Interviewer: The target is a bacterial type II toxin-antitoxin system RelE/ParE family toxin.

Target sequence: MKYQVILSKAIRRHLNRLPGNVRNIARQQIISLSEQPRPGNAKELEGHPEHYRMWIMGKFRLVWYISEDEQSVDILYVGPKSPELYAYLGLSRTESDSR

Starting minibinder sequence: EESFREQFLRIALKFFEAFNQYQQQGQQGQQQFQQQIQQLLDELDQINRRILRRGAYNYDKRYDAYRYLLRRALNRSQQEIDELSDELFDLMLQ

A model of the two together, with the target as the first chain:
């Protein structure tokens, strides 16, 4: 792997509660981040370098942080779109679609 | 210079892609999925042959784990395959 993917126990639990097809797509995307942590469908969070998000099936989000020094991808969130996502992650809010 | 870890990763990514296609196609995708799994088992055997060539009696426990999971994906319901996908996902993250 070019990057080590890091999943906390909490994120693993959230992943396992996703609907089955969403879960499998999320698994594929998470593993793919180990090879390319900035895929074309990812968007960097405004105001937060190296923090990225993507949509999964239109209603779910995957959020991660990239450490080039550690060569790691830290999965920060997987689940439905949430207006409190930035607060949950400990990030200051931007004009993102947190509503 | 692809490492063996990268070769196993490619097997896992192809499995997830094949299963995603199967989930979207429903019953119509079952035969294609079975064929894709058989092709992945062949690729897995090629990886194992390369491991054995690098040293007599080399063993990689990932080969056994992947082979077991891929063989169990044959002739299973999508729900059963999803459970196997979780096991494969866990192997890839270790």

Designer: All structures and binding outcomes here are computed predictions, not measurements.

Interviewer: The first design makes the replacement L93K in the binder. What does the leucine touch, and how does lysine fare?

Designer: L93, in the binder's fourth helix, rests against the target's V5 and L7. The replacement is a large predicted loss, and the starting design remains the parent sequence. No reliable bound arrangement emerges. Those target side chains are nonpolar, so they probably offer a charged lysine nothing in return for the water it gives up.

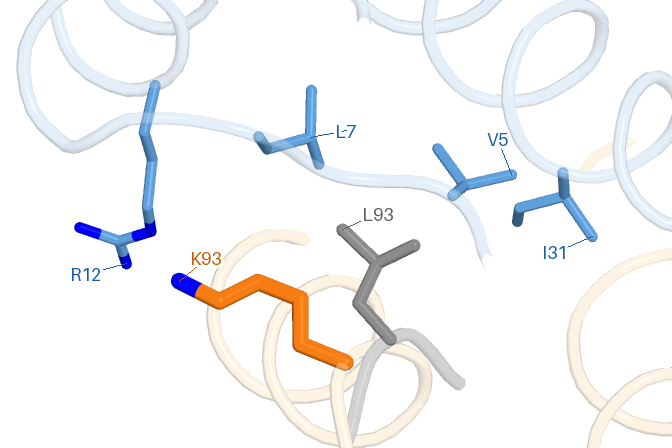
L93K with target V5, L7, R12 and I31, showing the old side chain in gray, the new one in orange and target residues in blue. The close-ups each come from a single predicted structure, whose polar contacts are dashed; the text follows the consensus of the predictions, so the two can differ.

Interviewer: What about L13E, in the binder's first helix?

Designer: L13 lies against the target's I31. This design is far inferior by the score and is dropped. The binder cannot be placed with confidence, leaving no new contacts to interpret. Trading a nonpolar contact for a charge may be costly in this particular sequence, though that need not hold in other backgrounds.

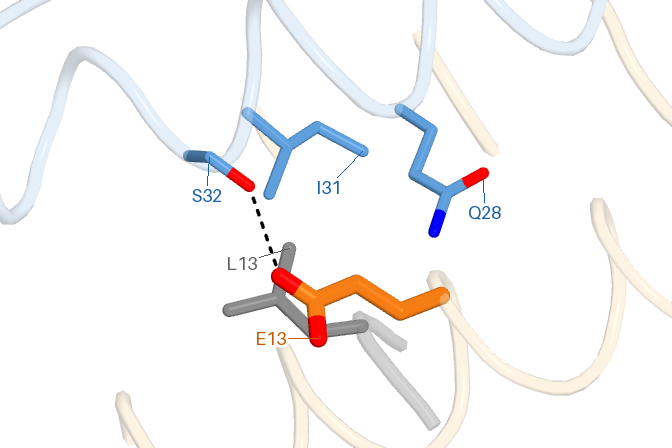
L13E with target Q28, I31 and S32.

Interviewer: What happens with D86S in the fourth helix?

Designer: The binder's D86 leans on target R27 and forms a salt bridge with it. Serine is expected to enhance affinity, and this design becomes the parent sequence. S86 only grazes R27, while the binder's S85 gains a hydrogen bond to target N24. Binder D82 also pairs with R27 in the starting design, so another acid may be unnecessary, and a smaller residue may let the helix settle better.

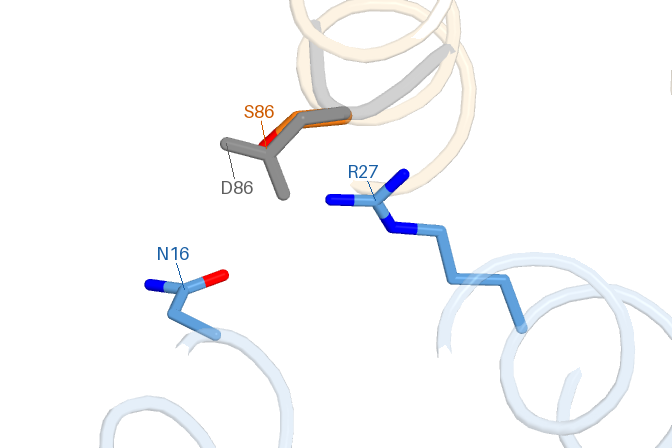
D86S with target N16 and R27.

Interviewer: How does N58E, in a binder loop, compare with that parent sequence?

Designer: N58 has no consistent contact with the target. The replacement is a predicted loss and is not kept. E58 makes no consistent contact either, yet binder S85 loses its hydrogen bond to target N24, and binder L93 loses a contact with target I31. The effect could pass through the loop's shape, but the contacts do not establish a cause.

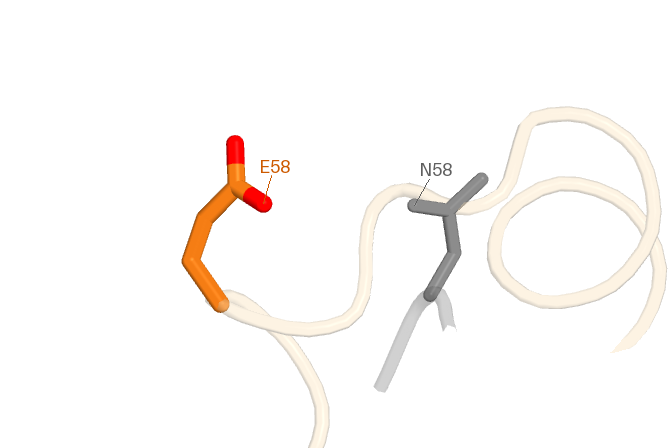
N58E, with the old binder laid onto the new pose and no target residue close enough to draw.

Interviewer: Then comes S85A. What is the serine doing?

Designer: Binder S85, in the fourth helix, makes that hydrogen bond to target N24. The alanine design is superior by the score and takes over as the parent sequence. A85 just brushes target N24 and R27, and binder D82 loses a backbone hydrogen bond with R27. Lost bonds do not explain a gain. Alanine favors helices more than serine does, which may matter more here than an exposed hydrogen bond.

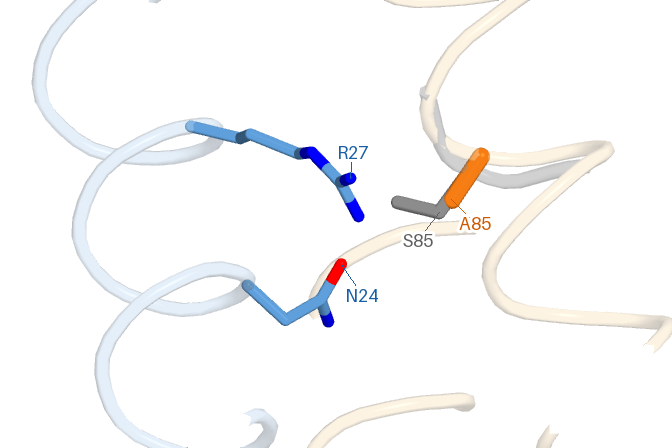
S85A with target N24 and R27.

Interviewer: The next design combines L13Q and Q27E in the binder.

Designer: L13 still sits on target I31, while binder Q27, in the second helix, has no lasting target contact. Together the replacements are expected to reduce affinity, so neither is carried forward. Q13 hydrogen bonds to target S32 in place of the I31 contact, and E27 remains out of contact. The missing nonpolar packing could be responsible, but so could the added charge.

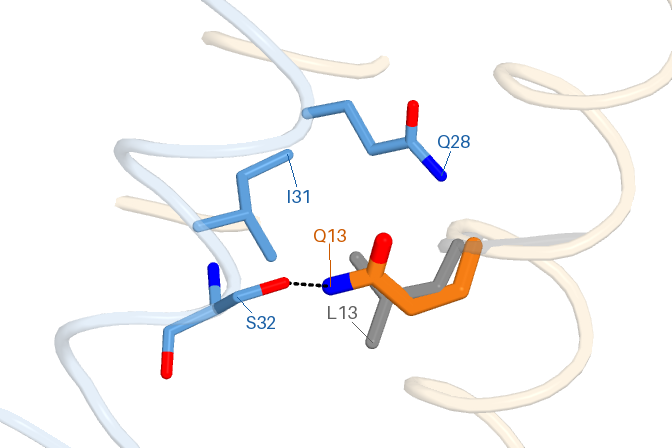
L13Q with target Q28, I31 and S32.

Interviewer: And D82E with M92H, both in the fourth helix?

Designer: Binder D82 forms salt bridges with target R23 and R27, and binder M92 covers target I31. The pair gives a large predicted loss, leaving the parent sequence unchanged. E82 keeps the salt bridges, and H92 still meets I31. In the binder's first helix, F16 loses a backbone hydrogen bond with target N24, and Q23 exchanges contacts with target G20 and N21 for a hydrogen bond to N24. A rigid, polar histidine may fit I31 less well than flexible methionine, although this design cannot separate the replacements.

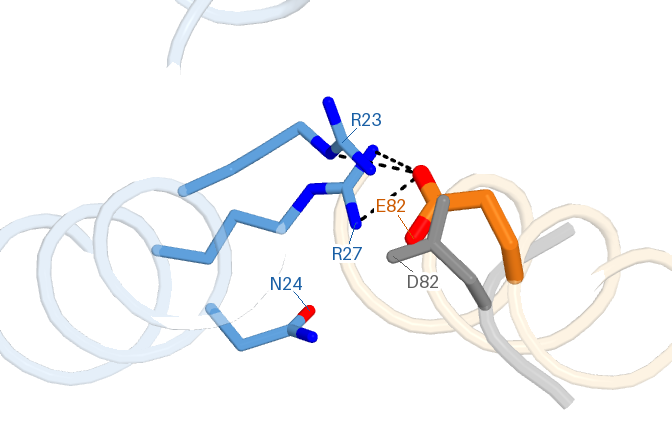
D82E with target R23, N24 and R27.

Interviewer: What do E6Q and N20A do in the first helix?

Designer: Binder E6 lies near target E35, bringing like charges together. Binder N20 hydrogen bonds to target N24 and Q28 and rests against N24 and I25. This design is a predicted gain, and both replacements enter the parent sequence.

Q6 now hydrogen bonds to E35, and A20 fits against target N21 and I25. Binder L13 gains packing and a backbone hydrogen bond with Q28. Binder F16 packs against N24 instead of making a backbone hydrogen bond, and binder Q23 loses its bond to the backbone of target G20. Relief of charge repulsion and a closer fit around alanine are both plausible, and neither can take sole credit.

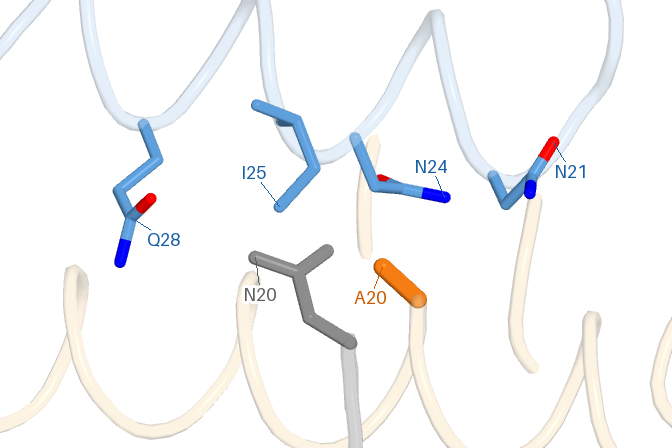
N20A with target N21, N24, I25 and Q28.

Interviewer: How about S86N together with F89E?

Designer: Both sit in the binder's fourth helix. S86 hardly reaches target R27, whereas F89 nestles among target L7, L15, R27, I30 and I31. The design is far inferior by the score and is set aside. No dependable complex is predicted. Putting a carboxylate where an aromatic ring fills a mostly nonpolar pocket is the likelier problem, though N86 may contribute.

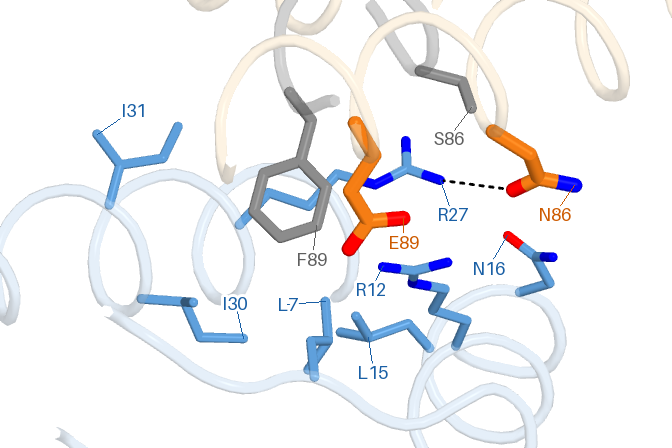
F89E and S86N with target L7, R12, L15, N16, R27, I30 and I31.

Interviewer: What comes of E17N and Q24E in the first helix?

Designer: Binder E17 only skims target Q28, and binder Q24 does the same with target N21. The design is about level by the score, so the parent sequence stays. N17 lightly touches target I25 and Q28, and E24 remains marginal against N21. These positions seem peripheral enough to tolerate the swap, unless opposing effects cancel.

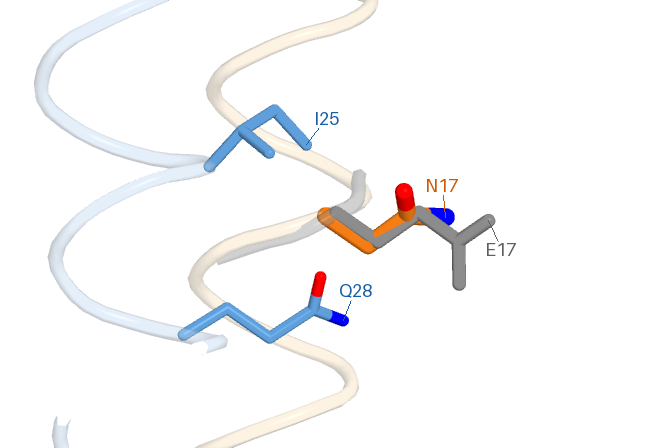
E17N with target I25 and Q28.

Interviewer: Another design pairs Q6K with F89E.

Designer: Binder Q6 hydrogen bonds to target E35, and binder F89 occupies the pocket lined by target L7, L15, R27, I30 and I31. The combination is expected to reduce affinity sharply and is discarded. There is no trustworthy pose in which to see whether lysine pairs with E35. F89E is shared with an earlier large loss, which casts suspicion on it and leaves K6 unresolved.

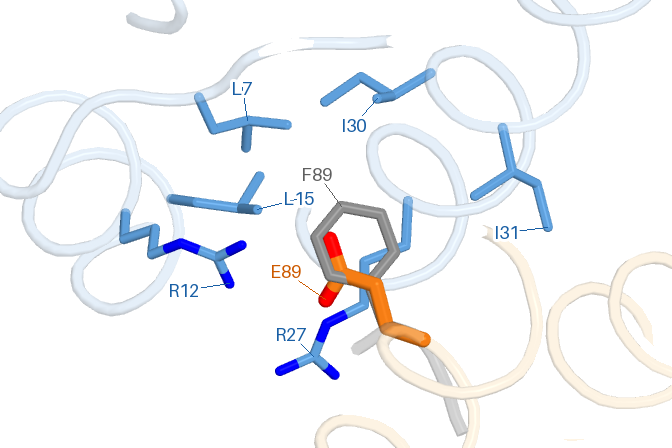
F89E, with the variant laid onto the earlier design's pose, near target L7, R12, L15, R27, I30 and I31.

Interviewer: What about E17D with F89N?

Designer: Binder E17 makes only glancing contact with target Q28, and F89 fills the same pocket. The result is a large predicted loss, and the parent sequence holds. Again the binder finds no convincing placement. Asparagine is neutral, so charge alone seems an incomplete explanation at position 89. The pocket probably needs nonpolar bulk, although every replacement there comes with another change.

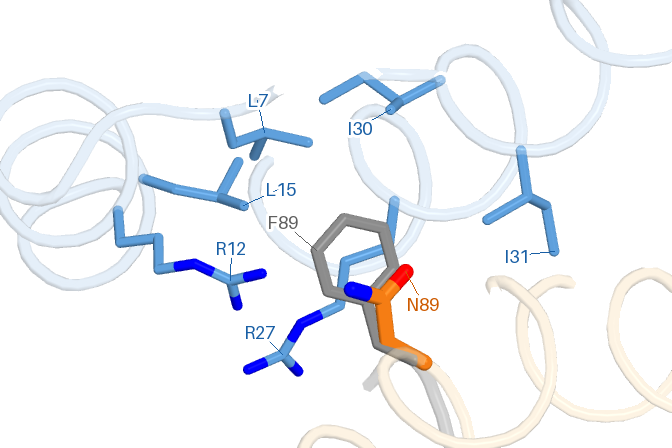
F89N, with the variant laid onto the earlier design's pose, near target L7, R12, L15, R27, I30 and I31.

Interviewer: Now L13Q and D82E appear together. How do they fare?

Designer: Binder L13 packs against target Q28 and I31 and has a backbone hydrogen bond with Q28. Binder D82 pairs with target R23 and R27. This design is superior by the score and becomes the parent sequence.

Q13 keeps the packing on Q28 and I31, and has a hydrogen bond to target S32 instead of the backbone one. The longer E82 keeps its salt bridges and also hydrogen bonds to target N24. Each seems to reach a new polar partner while preserving its main contacts. Both appeared earlier in losing pairs, so their former companions, Q27E and M92H, may have been responsible, or the intervening E6Q and N20A may have changed the fit.

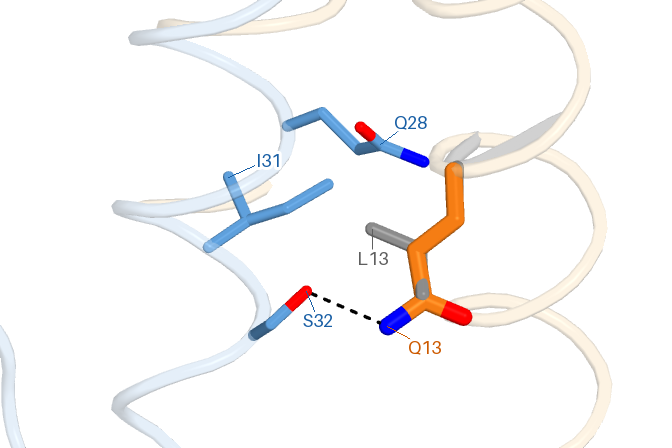
L13Q with target Q28, I31 and S32.

Interviewer: What does L9H do in the first helix?

Designer: Binder L9 lies across target I31 and E35. Histidine is expected to reduce affinity greatly and is not retained. H9 touches the same residues, but binder Q6 loses its hydrogen bond to E35 and binder Q13 loses its packing on I31. The flat, polar ring probably fits differently enough to disturb the neighboring helical turns.

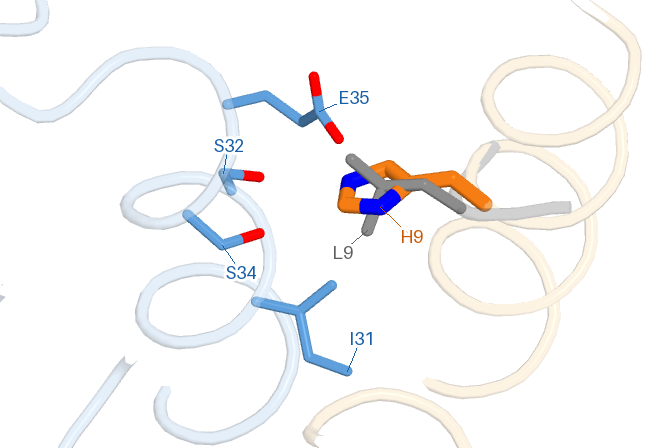
L9H with target I31, S32, S34 and E35.

Interviewer: And Q13E combined with F16Y?

Designer: Binder Q13 contacts target Q28, I31 and S32, while binder F16 spreads over target N24, R27, Q28 and I31. Predicted affinity is essentially unchanged, and the parent sequence stays. E13 preserves glutamine's contacts and adds a backbone hydrogen bond with Q28, while Y16 keeps the ring's packing. Similar shapes probably explain the tolerance. Glutamate at position 13 was a large predicted loss in the starting design, so its effect appears to depend on the surrounding sequence.

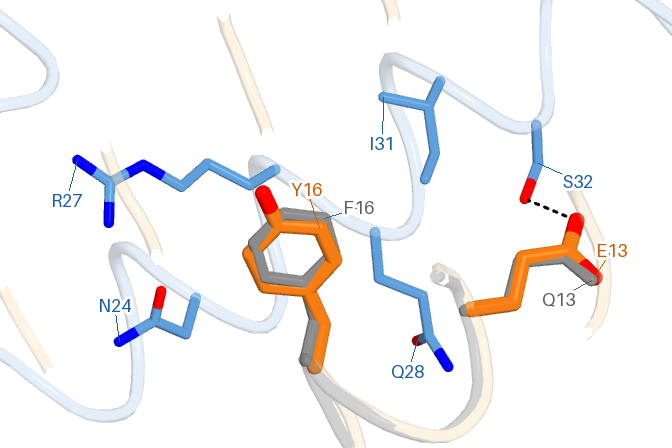
F16Y and Q13E with target N24, R27, Q28, I31 and S32.

Interviewer: What happens with F16T and A20Y?

Designer: Binder F16 covers that stretch of target helix from N24 to I31, and binder A20 tucks against target N21 and I25. This design is far inferior by the score and is not adopted. Its bound position is too uncertain to assign contacts. Threonine may leave a gap where the ring was, tyrosine may crowd the space alanine fits, or both may happen.

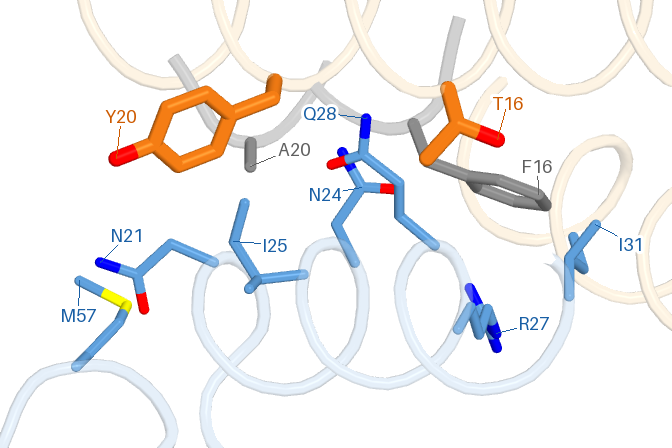
F16T and A20Y with target N21, N24, I25, R27, Q28, I31 and M57.

Interviewer: Which design is best overall?

Designer: The one carrying E6Q, L13Q, N20A, D82E, S85A and D86S. It is far superior to the start by the score, and its interface is predicted with confidence.

Final sequence: EESFRQQFLRIAQKFFEAFAQYQQQGQQGQQQFQQQIQQLLDELDQINRRILRRGAYNYDKRYDAYRYLLRRALNRSQQEIEELASELFDLMLQ

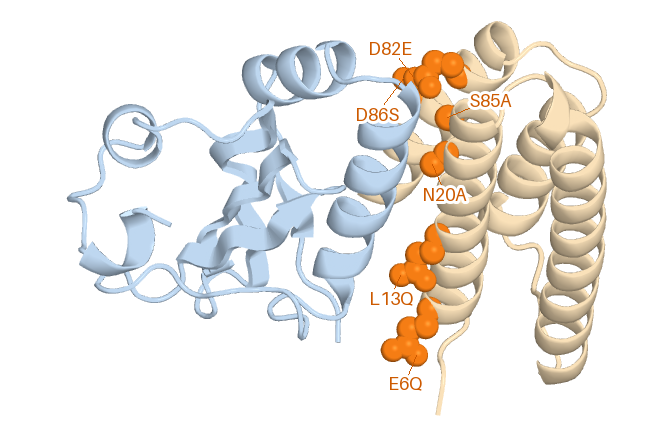
The whole final complex, with the target in pale blue, the binder in pale orange and side chains that differ from the start as orange spheres.

Interviewer: What does this target want from a binder?

Designer: The predictions favor a nonpolar core presented by the first and fourth helices. Binder F89 fills the pocket around target L7, L15, I30 and I31, L93 covers V5 and L7, and L9 and M92 pack against I31. Position 16 appears to suit an aromatic ring, either phenylalanine or tyrosine.

Around that core, they favor polar residues matched to their neighbors. Binder Q6 and R5 engage target E35, Q13 reaches S32, and Q23 hydrogen bonds to N21 and N24. Binder E82 pairs with target R23 and R27, and D90 with R12, although R5, Q23 and D90 are never varied. Small residues are favored at binder positions 20, 85 and 86, even at the cost of a hydrogen bond or salt bridge.

The predictions argue against lysine at 93 and histidine at 9. From paired replacements, they also caution against polar residues at 89 or 92, shrinking 16 while enlarging 20, and an acid facing target E35.